# An antibody Fv against a cytosolic protein from Bacilli

Target, possibly a single domain of the protein: MKTFYDVQQLLKRFGMIVYTGNRLGDLELMEEELQEIYEMKMLEQDNYLVAKMILRNEISRERDKHESNN

Starting Fv: VH: QVQLVQSGPEVKKPGTSMKISCKASGFTFSSALIQWVRQARGQRLEWIGWIVISADLTNYAQKFQERVTITRDMSTSTAYMELSSLRSEDTAVYYCAAQTSSDPDYYYWGQGTLVTVSS VL: DIQMTQSPSSLSASVGDRVTITCRASQSVRRYLNWYQQKPGRAPKLLIYAASSLQSGVPSRFSGSGSGTDFTLTISSLQPEDFATYYCQQDYTGTLTFGQGTKLEIK

Backbone model:
């Protein structure tokens, strides 16, 4: 687990597809879904923390873009 | 037993750099998140940044982005935090803290490293 | 950047009191809010994560609530070991910000 693509593939294994047309909203939904799967004990231990921080880093990048547009 | 052992105290002149080590033992280093915080005397805790060890992925507080570098050495299970262009307001106790995938609800803290910046 | 403001800055209370500390974020951080306890000369200790989840090994007299911009930490019956400084911290954006702290002192 090293990239955002890896996190997407992880979530797809649980039948999760995120297409709202709002990238920041989609990232936040992915983070909520990851948390739920973790709390249900359905994740391998090595994947949760790394996936969580990859998502947080992507959210940070997306907020920076929106700040420059407004 | 989980331990984070930090390098010893440093006294530095303004304009120089410092680099603190944080050696981990008792857990799988490659699955860890290491974060760095500092606290000046009588002041709030101040988050500096984190590193995801497996991905070599870093994120820094905006205040520090131009002066901080967080790195890791997998062969020695050690994280590093380097702060450049030191000022007197950088005088603080610096902490590393670890969160591991095997216990993601718990943070293990280093003992702290006092860095004093004075002319 | 997100600013975190705690209230009150200091508080005097007696053993057995119910204590409430508040934290306000300048922007929504949803549920991504942590609470720490720090005693003098010691490293901070995580108490609450995700606004309301109790960290392992933390006594059940500690509880957290809130979402968005307004959060509370509650100690239901203050014990002698609870006299410390308490910090909130947001981790919504991967750029984490601590509050200024609330010093809890014995009355």
């Amino acid at each position: 687990m090293k990239t955002f693509y890896d996190v997407q593939q992880l979530l797809k294994r649980f039948g999760m597809i995120v297409y709202t047309g709002n990238r920041l909203g989609d990232l936040e939904l992915m983070e909520e879904e990851l948390q739920e799967i973790y709390e249900m004990k359905m994740l391998e231990q090595d994947n949760y923390l790394v996936a969580k921080m990859i998502l947080r880093n992507e959210i940070s990048r997306e907020r920076d873009k929106h700040e420059s547009n407004n | 037993q989980v331990q984070l052992v930090q390098s010893g105290p440093e006294v530095k002149k303004p304009g120089t750099s410092m680099k603190i080590s944080c050696k981990a033992s008792g857990f799988t280093f490659s699955s860890a998140l290491i974060q760095w915080v500092r606290q000046a005397r009588g002041q709030r805790l101040e988050w500096i940044g984190w590193i995801v060890i497996s991905a070599d992925l870093t994120n820094y507080a905006q205040k520090f982005q131009e002066r901080v570098t967080i790195t890791r050495d997998m062969s020695t299970s050690t994280a590093y935090m380097e702060l450049s262009s030191l000022r007197s307001e950088d005088t603080a106790v610096y902490y590393c803290a670890a969160q591991t995938s095997s216990d993601p609800d718990y943070y293990y803290w280093g003992q702290g490293t006092l860095v004093t910046v004075s002319s | 950047d997100i600013q975190m403001t705690q209230s009150p800055s200091s508080l005097s209370a007696s053993v057995g009191d119910r204590v409430t500390i508040t934290c306000r974020a300048s922007q929504s951080v949803r549920r991504y809010l942590n609470w720490y306890q720090q005693k003098p000369g010691r490293a901070p200790k995580l108490l609450i994560y995700a606004a309301s989840s109790l960290q392992s090994g933390v006594p059940s007299r500690f509880s957290g609530s809130g979402s968005g911009t307004d959060f509370t930490l509650t100690i239901s019956s203050l014990q002698p070991e609870d006299f410390a400084t308490y910090y909130c911290q947001q981790d919504y954006t991967g750029t984490l910000t601590f509050g200024q702290g609330t010093k809890l002192e014995i009355k």

The site was almost entirely helical. VH covered a hydrophobic patch of target Leu49, Val50 and Met53, while VL faced the acidic Glu28, Glu31 and Glu32 and the basic Arg56 and Arg63.

All structures and binding effects described here were computed, and none was measured in a laboratory. A script chose the substitutions and applied them to the reference, the best design at that point. Numbering runs sequentially along each chain, and residues labelled VH or VL belong to the antibody.

## Step 1: VL Y92K

VL Y92K was predicted to be tolerated, with no clear gain, so the reference stayed. In CDR-L3, VL Tyr92 had hydrogen-bonded to target Glu28 and Arg63, whereas lysine formed a salt bridge with Glu32. VH Pro104 also shifted from target Tyr38 and Tyr48 to Gln45. The new charge pair may have offset the lost contacts.

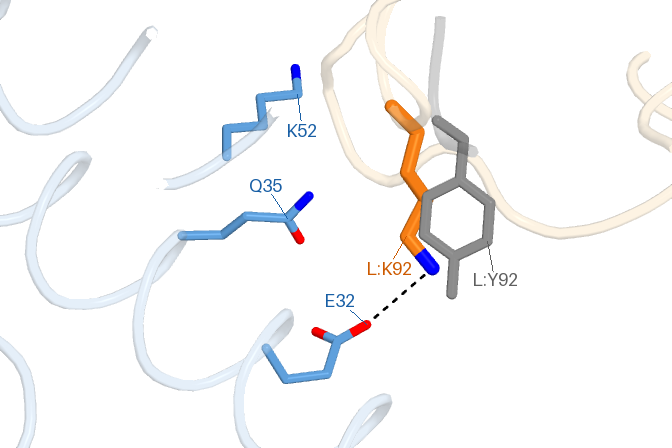
VL Y92K overlaid near Glu32 and Lys52, with the old side chain gray, the new one orange and target residues blue. Only one of the repeated predictions is pictured each time, with dashes for its possible hydrogen bonds; the description keeps to bonds found in a majority of the models.

## Step 2: VH S101R and VL D91G/T93I

The calculation strongly disfavored VH S101R with VL D91G/T93I. VH Ser101 had hydrogen-bonded to the backbone of target Gln45, VL Asp91 had formed a salt bridge with Arg56, and VL Thr93 had grazed Arg56 and Ser60. The variant could not be placed reliably, and no single substitution could be blamed.

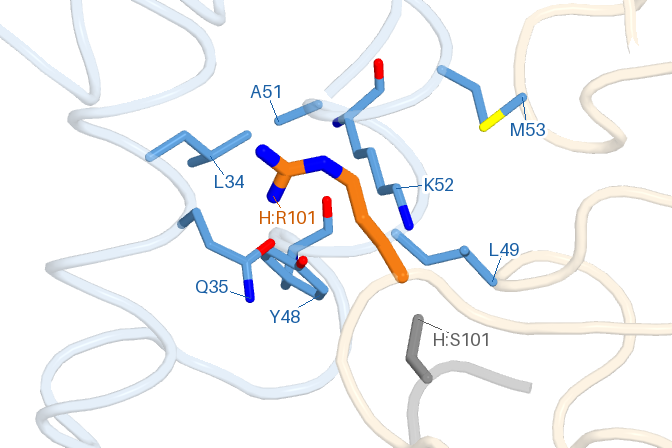
VH S101R overlaid on the earlier pose, near target Tyr48, Leu49 and Lys52.

## Step 3: VL T93W

VL T93W was predicted to be severely damaging. Threonine had made only slight contact with target Arg56 and Ser60, yet tryptophan left no dependable binding geometry. There was probably too little room for an indole beside this helix.

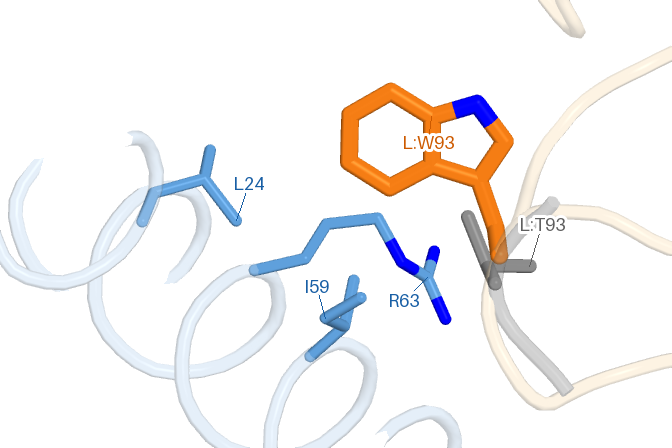
VL T93W with target Leu24, Ile59 and Arg63.

## Step 4: VL Y32H/Y92A/G94A

With VL Y32H/Y92A/G94A, the modelled interface improved, and this design became the reference. The tyrosines' hydrogen bonds to target Glu31, Glu28 and Arg63 gave way to light contacts. However, VL Ala94, replacing a glycine that had only brushed Arg56, settled against Arg56 and Asn57, and its backbone hydrogen-bonded to Ser60 and the Arg56 backbone.

VH Asn59 gained a hydrogen bond to target Asn57, and the VH Ser101 backbone gained one to Tyr38. VH Ala55 moved from Lys2 to Val50, while contacts with Ile54 and Asp46 loosened. Smaller side chains and a less flexible CDR-L3 may have allowed a closer fit, but the substitutions' separate contributions were unknown.

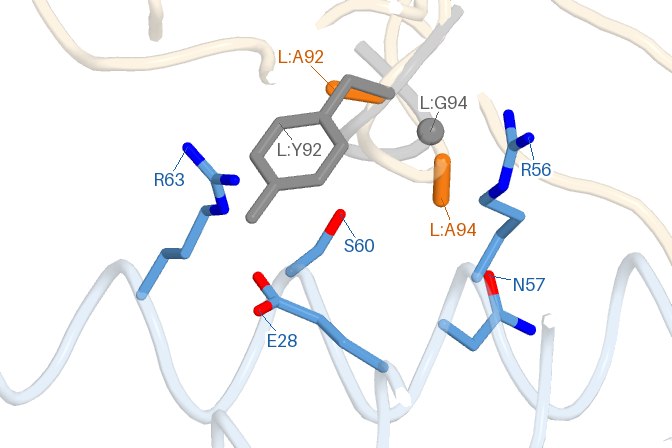
VL Y92A/G94A with target Arg56, Asn57, Ser60 and Arg63.

## Step 5: VH L57T and VL Q27W/T93H

VH L57T with VL Q27W/T93H was predicted to destabilize the complex greatly. VH Leu57 had skimmed target Ile54 and Asn57, VL Gln27 had skimmed Arg63 and Glu67, and VL Thr93 had rested against Ser60 and Arg63. No reliable arrangement emerged. Another ring at VL 93 was a plausible cause, though it was not tested alone.

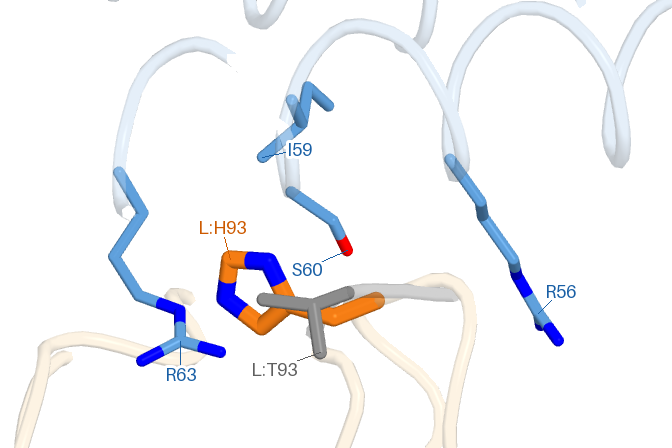
VL T93H with target Arg56, Ser60 and Arg63.

## Step 6: VH L57H/S101A/P104V

The calculation weighed heavily against VH L57H/S101A/P104V. Besides altering the marginal VH Leu57, it removed the VH Ser101 hydroxyl near target Gln45 and the proline lying against Tyr38 and Tyr48. The binding mode became uncertain. Proline restricts the backbone, so its loss might have loosened CDR-H3.

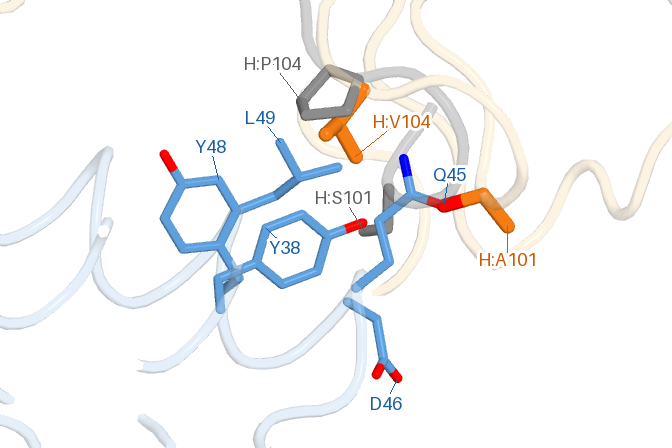
VH S101A/P104V with target Tyr38, Gln45 and Tyr48.

## Step 7: VL H32S

VL H32S was predicted to diminish binding sharply. Histidine had lightly touched target Glu31 and Arg56, and serine reached only Arg56. The salt bridge from VL Arg30 to Glu31 disappeared, as did the contact of VH Ser31 with Asp46. A ring here, whether histidine or the original tyrosine, may have supported neighboring interactions.

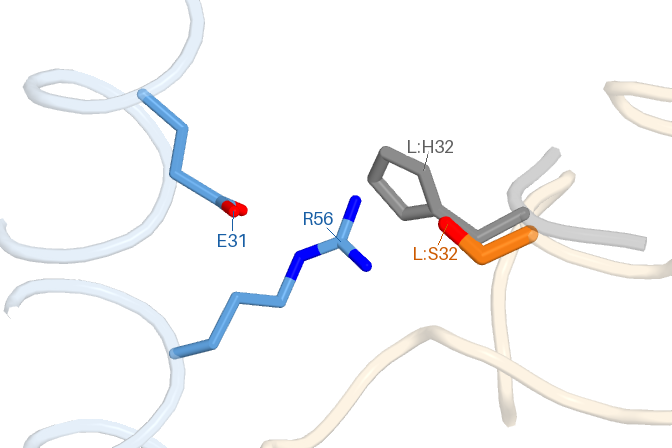
VL H32S with target Glu31 and Arg56.

## Step 8: VL D91Y

VL D91Y made the modelled interface deteriorate badly, leaving the Fv's position unresolved. In the reference, VL Asp91 had held target Arg56 through a backbone hydrogen bond. Tyrosine could in principle make that bond too, so its bulk or lack of charge was the likelier problem.

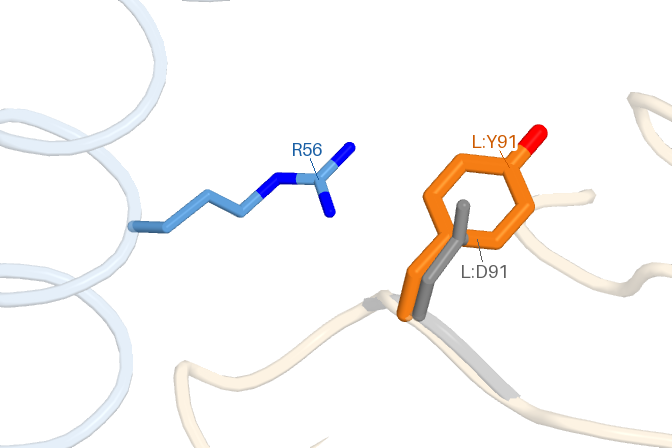
VL D91Y overlaid on the earlier pose, beside target Arg56.

## Step 9: VH Y106G

VH Y106G was predicted to be advantageous and was carried into the new reference. Neither residue at this CDR-H3 position made persistent contact with the target. Nearby, VH Ser101 exchanged its hydrogen bond to the Gln45 backbone for one to the side chain. Glycine may have let the loop relax, but the contacts did little to explain the gain.

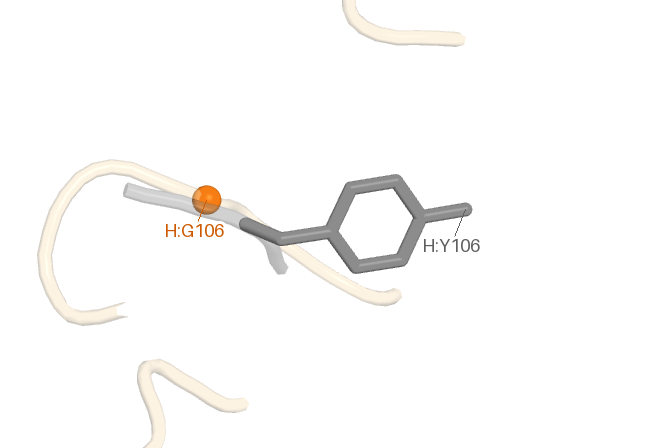
VH Y106G, with no target residue close enough to be drawn.

## Step 10: VH T100S

The calculation strongly disfavored VH T100S. Both residues only grazed target Leu49, but VH Ser31 lost contact with Asp46 and VH Ser101 lost its bond to Gln45, while VL Thr93 gained contact with Ser60. Threonine's branched side chain may have helped shape CDR-H3.

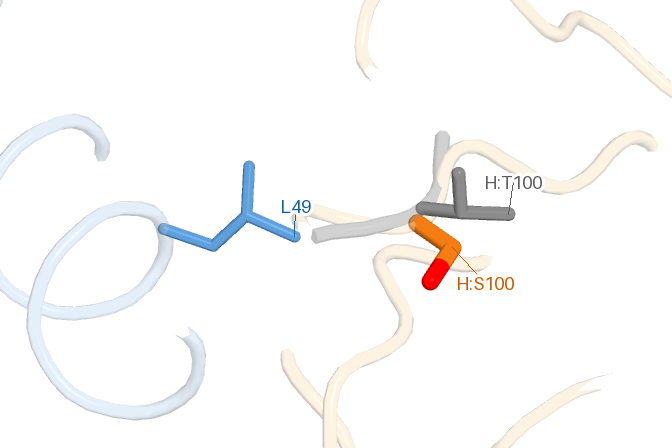
VH T100S with target Leu49.

## Step 11: VL D91G

On its own, VL D91G was predicted to be highly damaging. The reference's backbone bond to target Arg56 gave way to an ill-defined complex. Since both tyrosine and glycine fared poorly, crowding could not be the whole explanation. Aspartate's charge near Arg56, or its influence on loop shape, probably mattered.

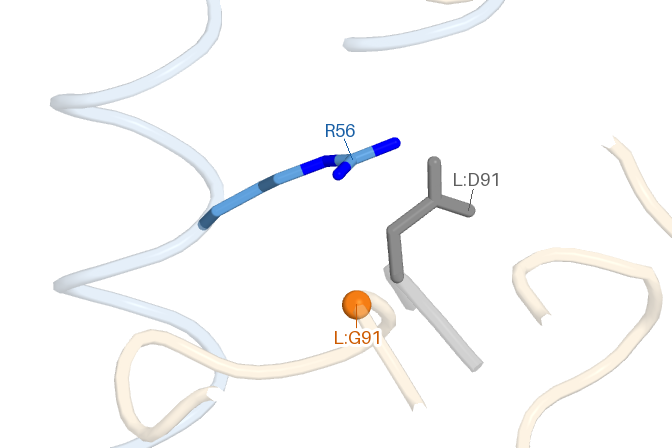
VL D91G with target Arg56.

## Step 12: VL R30S

VL R30S was predicted to diminish binding. From CDR-L1, arginine had formed salt bridges with target Glu28, Glu31 and Glu32, whereas serine made no lasting contact. It presumably lacked both the reach and the positive charge that suited this acidic cluster.

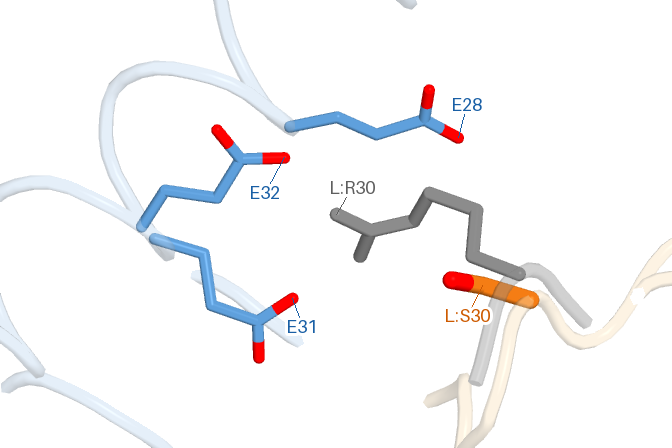
VL R30S with target Glu28, Glu31 and Glu32.

## Step 13: VH S30R/S54I and VL A92M

The modelled interface deteriorated markedly with VH S30R/S54I and VL A92M. All three positions had made only slight contact. VH Arg30 now formed a salt bridge with target Asp46, the VL Met92 backbone bonded to Arg56, and VH Ile54 brushed Met1, Lys2 and Val50. However, VH Ser101 lost its bond to Gln45 and VL Thr93 left Arg63. The larger side chains may together have disturbed the fit.

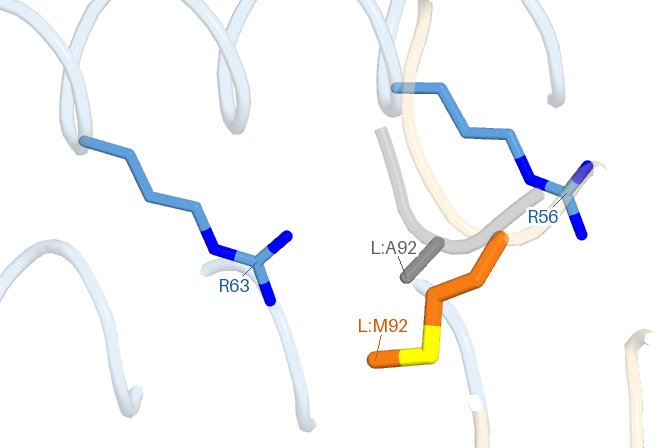
VL A92M with target Arg56 and Arg63.

## Step 14: VH S54D/S102D and VL T93Y

VH S54D/S102D with VL T93Y was predicted to destabilize the complex severely, and no trustworthy placement was found. VH Ser54 had grazed target Asp46 and Val50, VH Ser102 had grazed Tyr38, and VL Thr93 had leaned on Arg63. Repulsion from Asp46 or crowding at VL 93 could each have contributed.

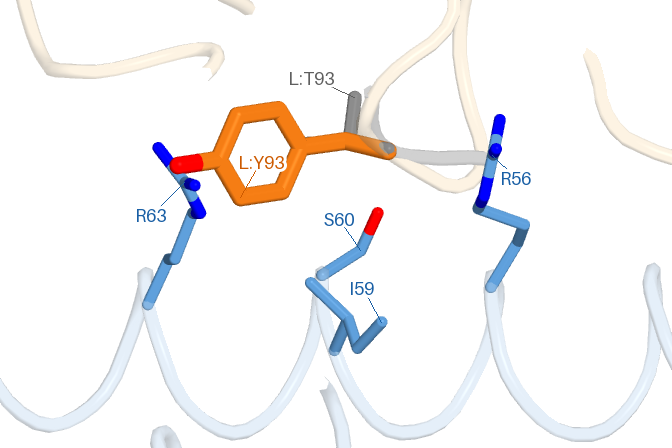
VL T93Y overlaid on the earlier pose, near target Ser60 and Arg63.

## Step 15: VH W50V

VH W50V was heavily disfavored by the calculation. The CDR-H2 tryptophan had spanned target Met53 and Asn57, while valine reached only Met53. VH Leu33 gained contact with Leu49, but VH Ala55 left target Val50 and the VH Ser101 bond to Gln45 broke. The broad indole seemed necessary to cover this part of the helix.

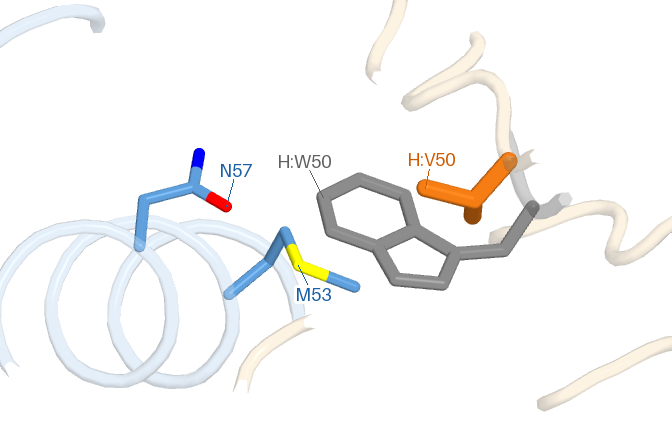
VH W50V with target Met53 and Asn57.

## Step 16: VH L33I

VH L33I was predicted to be damaging. In CDR-H1, isoleucine kept leucine's contact with target Met53 and added Leu49, which VH Gln99 also reached. Hydrogen bonds formed from VL His32 to Glu31 and from the VH Pro104 backbone to Lys52. Against this, VH Ser101 lost its bonds to Tyr38 and Gln45, and VH Ala55 left Val50. Branching nearer the backbone may have shifted VH unfavorably.

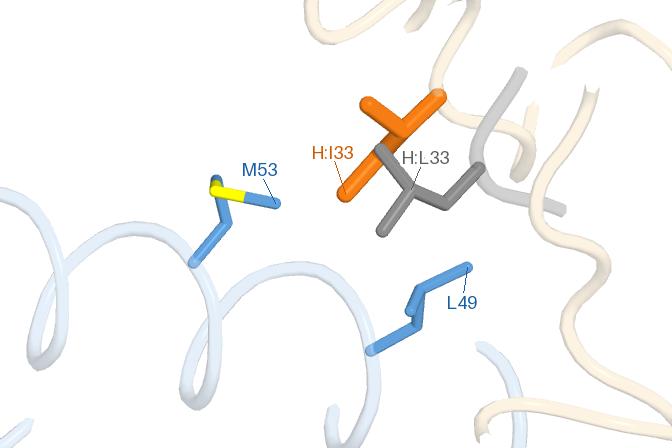
VH L33I with target Leu49 and Met53.

## Step 17: VH S101G

VH S101G was predicted to leave binding about unchanged and was not adopted. Glycine kept the backbone hydrogen bond to target Tyr38 but lost the Gln45 contacts, while VH Ser30 gained a bond to Asp46. The Gln45 bond thus appeared replaceable, so its loss alone probably did not explain steps 10, 13, 15 and 16.

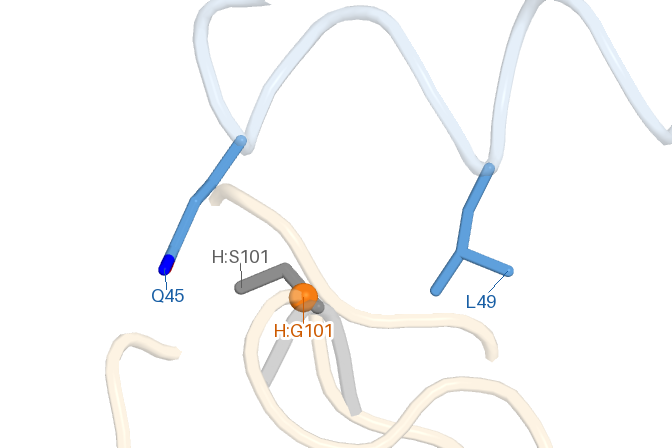
VH S101G with target Gln45 and Leu49.

## Step 18: VH S54R and VL S28R/D91Y

VH S54R with VL S28R/D91Y was predicted to diminish binding drastically. VH Ser54 had lain near target Asp46 and Val50, and the backbones of VL Ser28 and VL Asp91 had bonded to Arg63 and Arg56, respectively. The variant's orientation was indeterminate. D91Y alone had behaved similarly, so little could be learned about the arginines.

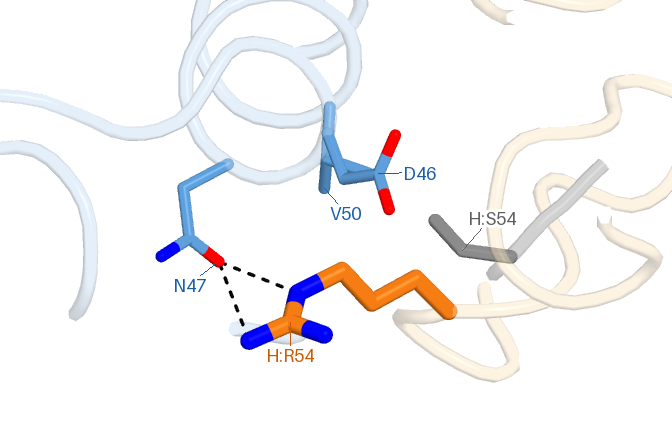
VH S54R overlaid near target Asp46, Asn47 and Val50.

## The final design

The best design was the reference from step 9, carrying VL Y32H/Y92A/G94A and VH Y106G. The calculation strongly favored it over the start, and its interface was modelled with confidence.

Final Fv: VH: QVQLVQSGPEVKKPGTSMKISCKASGFTFSSALIQWVRQARGQRLEWIGWIVISADLTNYAQKFQERVTITRDMSTSTAYMELSSLRSEDTAVYYCAAQTSSDPDGYYWGQGTLVTVSS VL: DIQMTQSPSSLSASVGDRVTITCRASQSVRRHLNWYQQKPGRAPKLLIYAASSLQSGVPSRFSGSGSGTDFTLTISSLQPEDFATYYCQQDATATLTFGQGTKLEIK

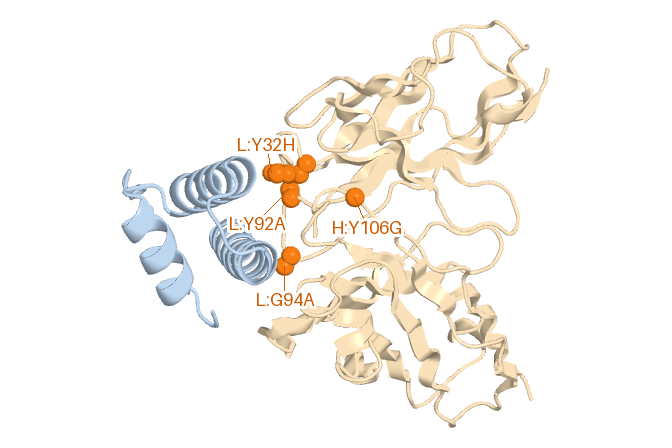
The final complex, with the target pale blue, the binder pale orange and the changed side chains as orange spheres.

## What this target wants from a binder

The predictions favored hydrophobic cover for target Val50 and Met53, supplied by VH Leu33, Trp50, Val52 and Ala55. Tryptophan was preferred to valine at VH 50, and leucine to isoleucine at VH 33. In CDR-H3, VH Pro104 met target Tyr38 and Tyr48, and VH Asp105 paired with Lys52. Threonine was favored at VH 100 and glycine at VH 106, while serine or glycine could supply the backbone bond from VH 101 to Tyr38.

In VL, the predictions favored a long, positive side chain at position 30 for the glutamate cluster, a ring at 32, and aspartate at 91 beside target Arg56. VL Gln27 and Ser28 hydrogen-bonded to Arg63. Alanines at VL 92 and 94 were favored as a set with VL His32, placing the CDR-L3 backbone against Arg56 and Ser60.

The calculations argued against replacing VL Asp91, shrinking VL His32 or VH Trp50, and enlarging VL Thr93, although only tryptophan was tested alone there. Light contact did not mean a position was free to change, and new contacts did not guarantee better predicted binding.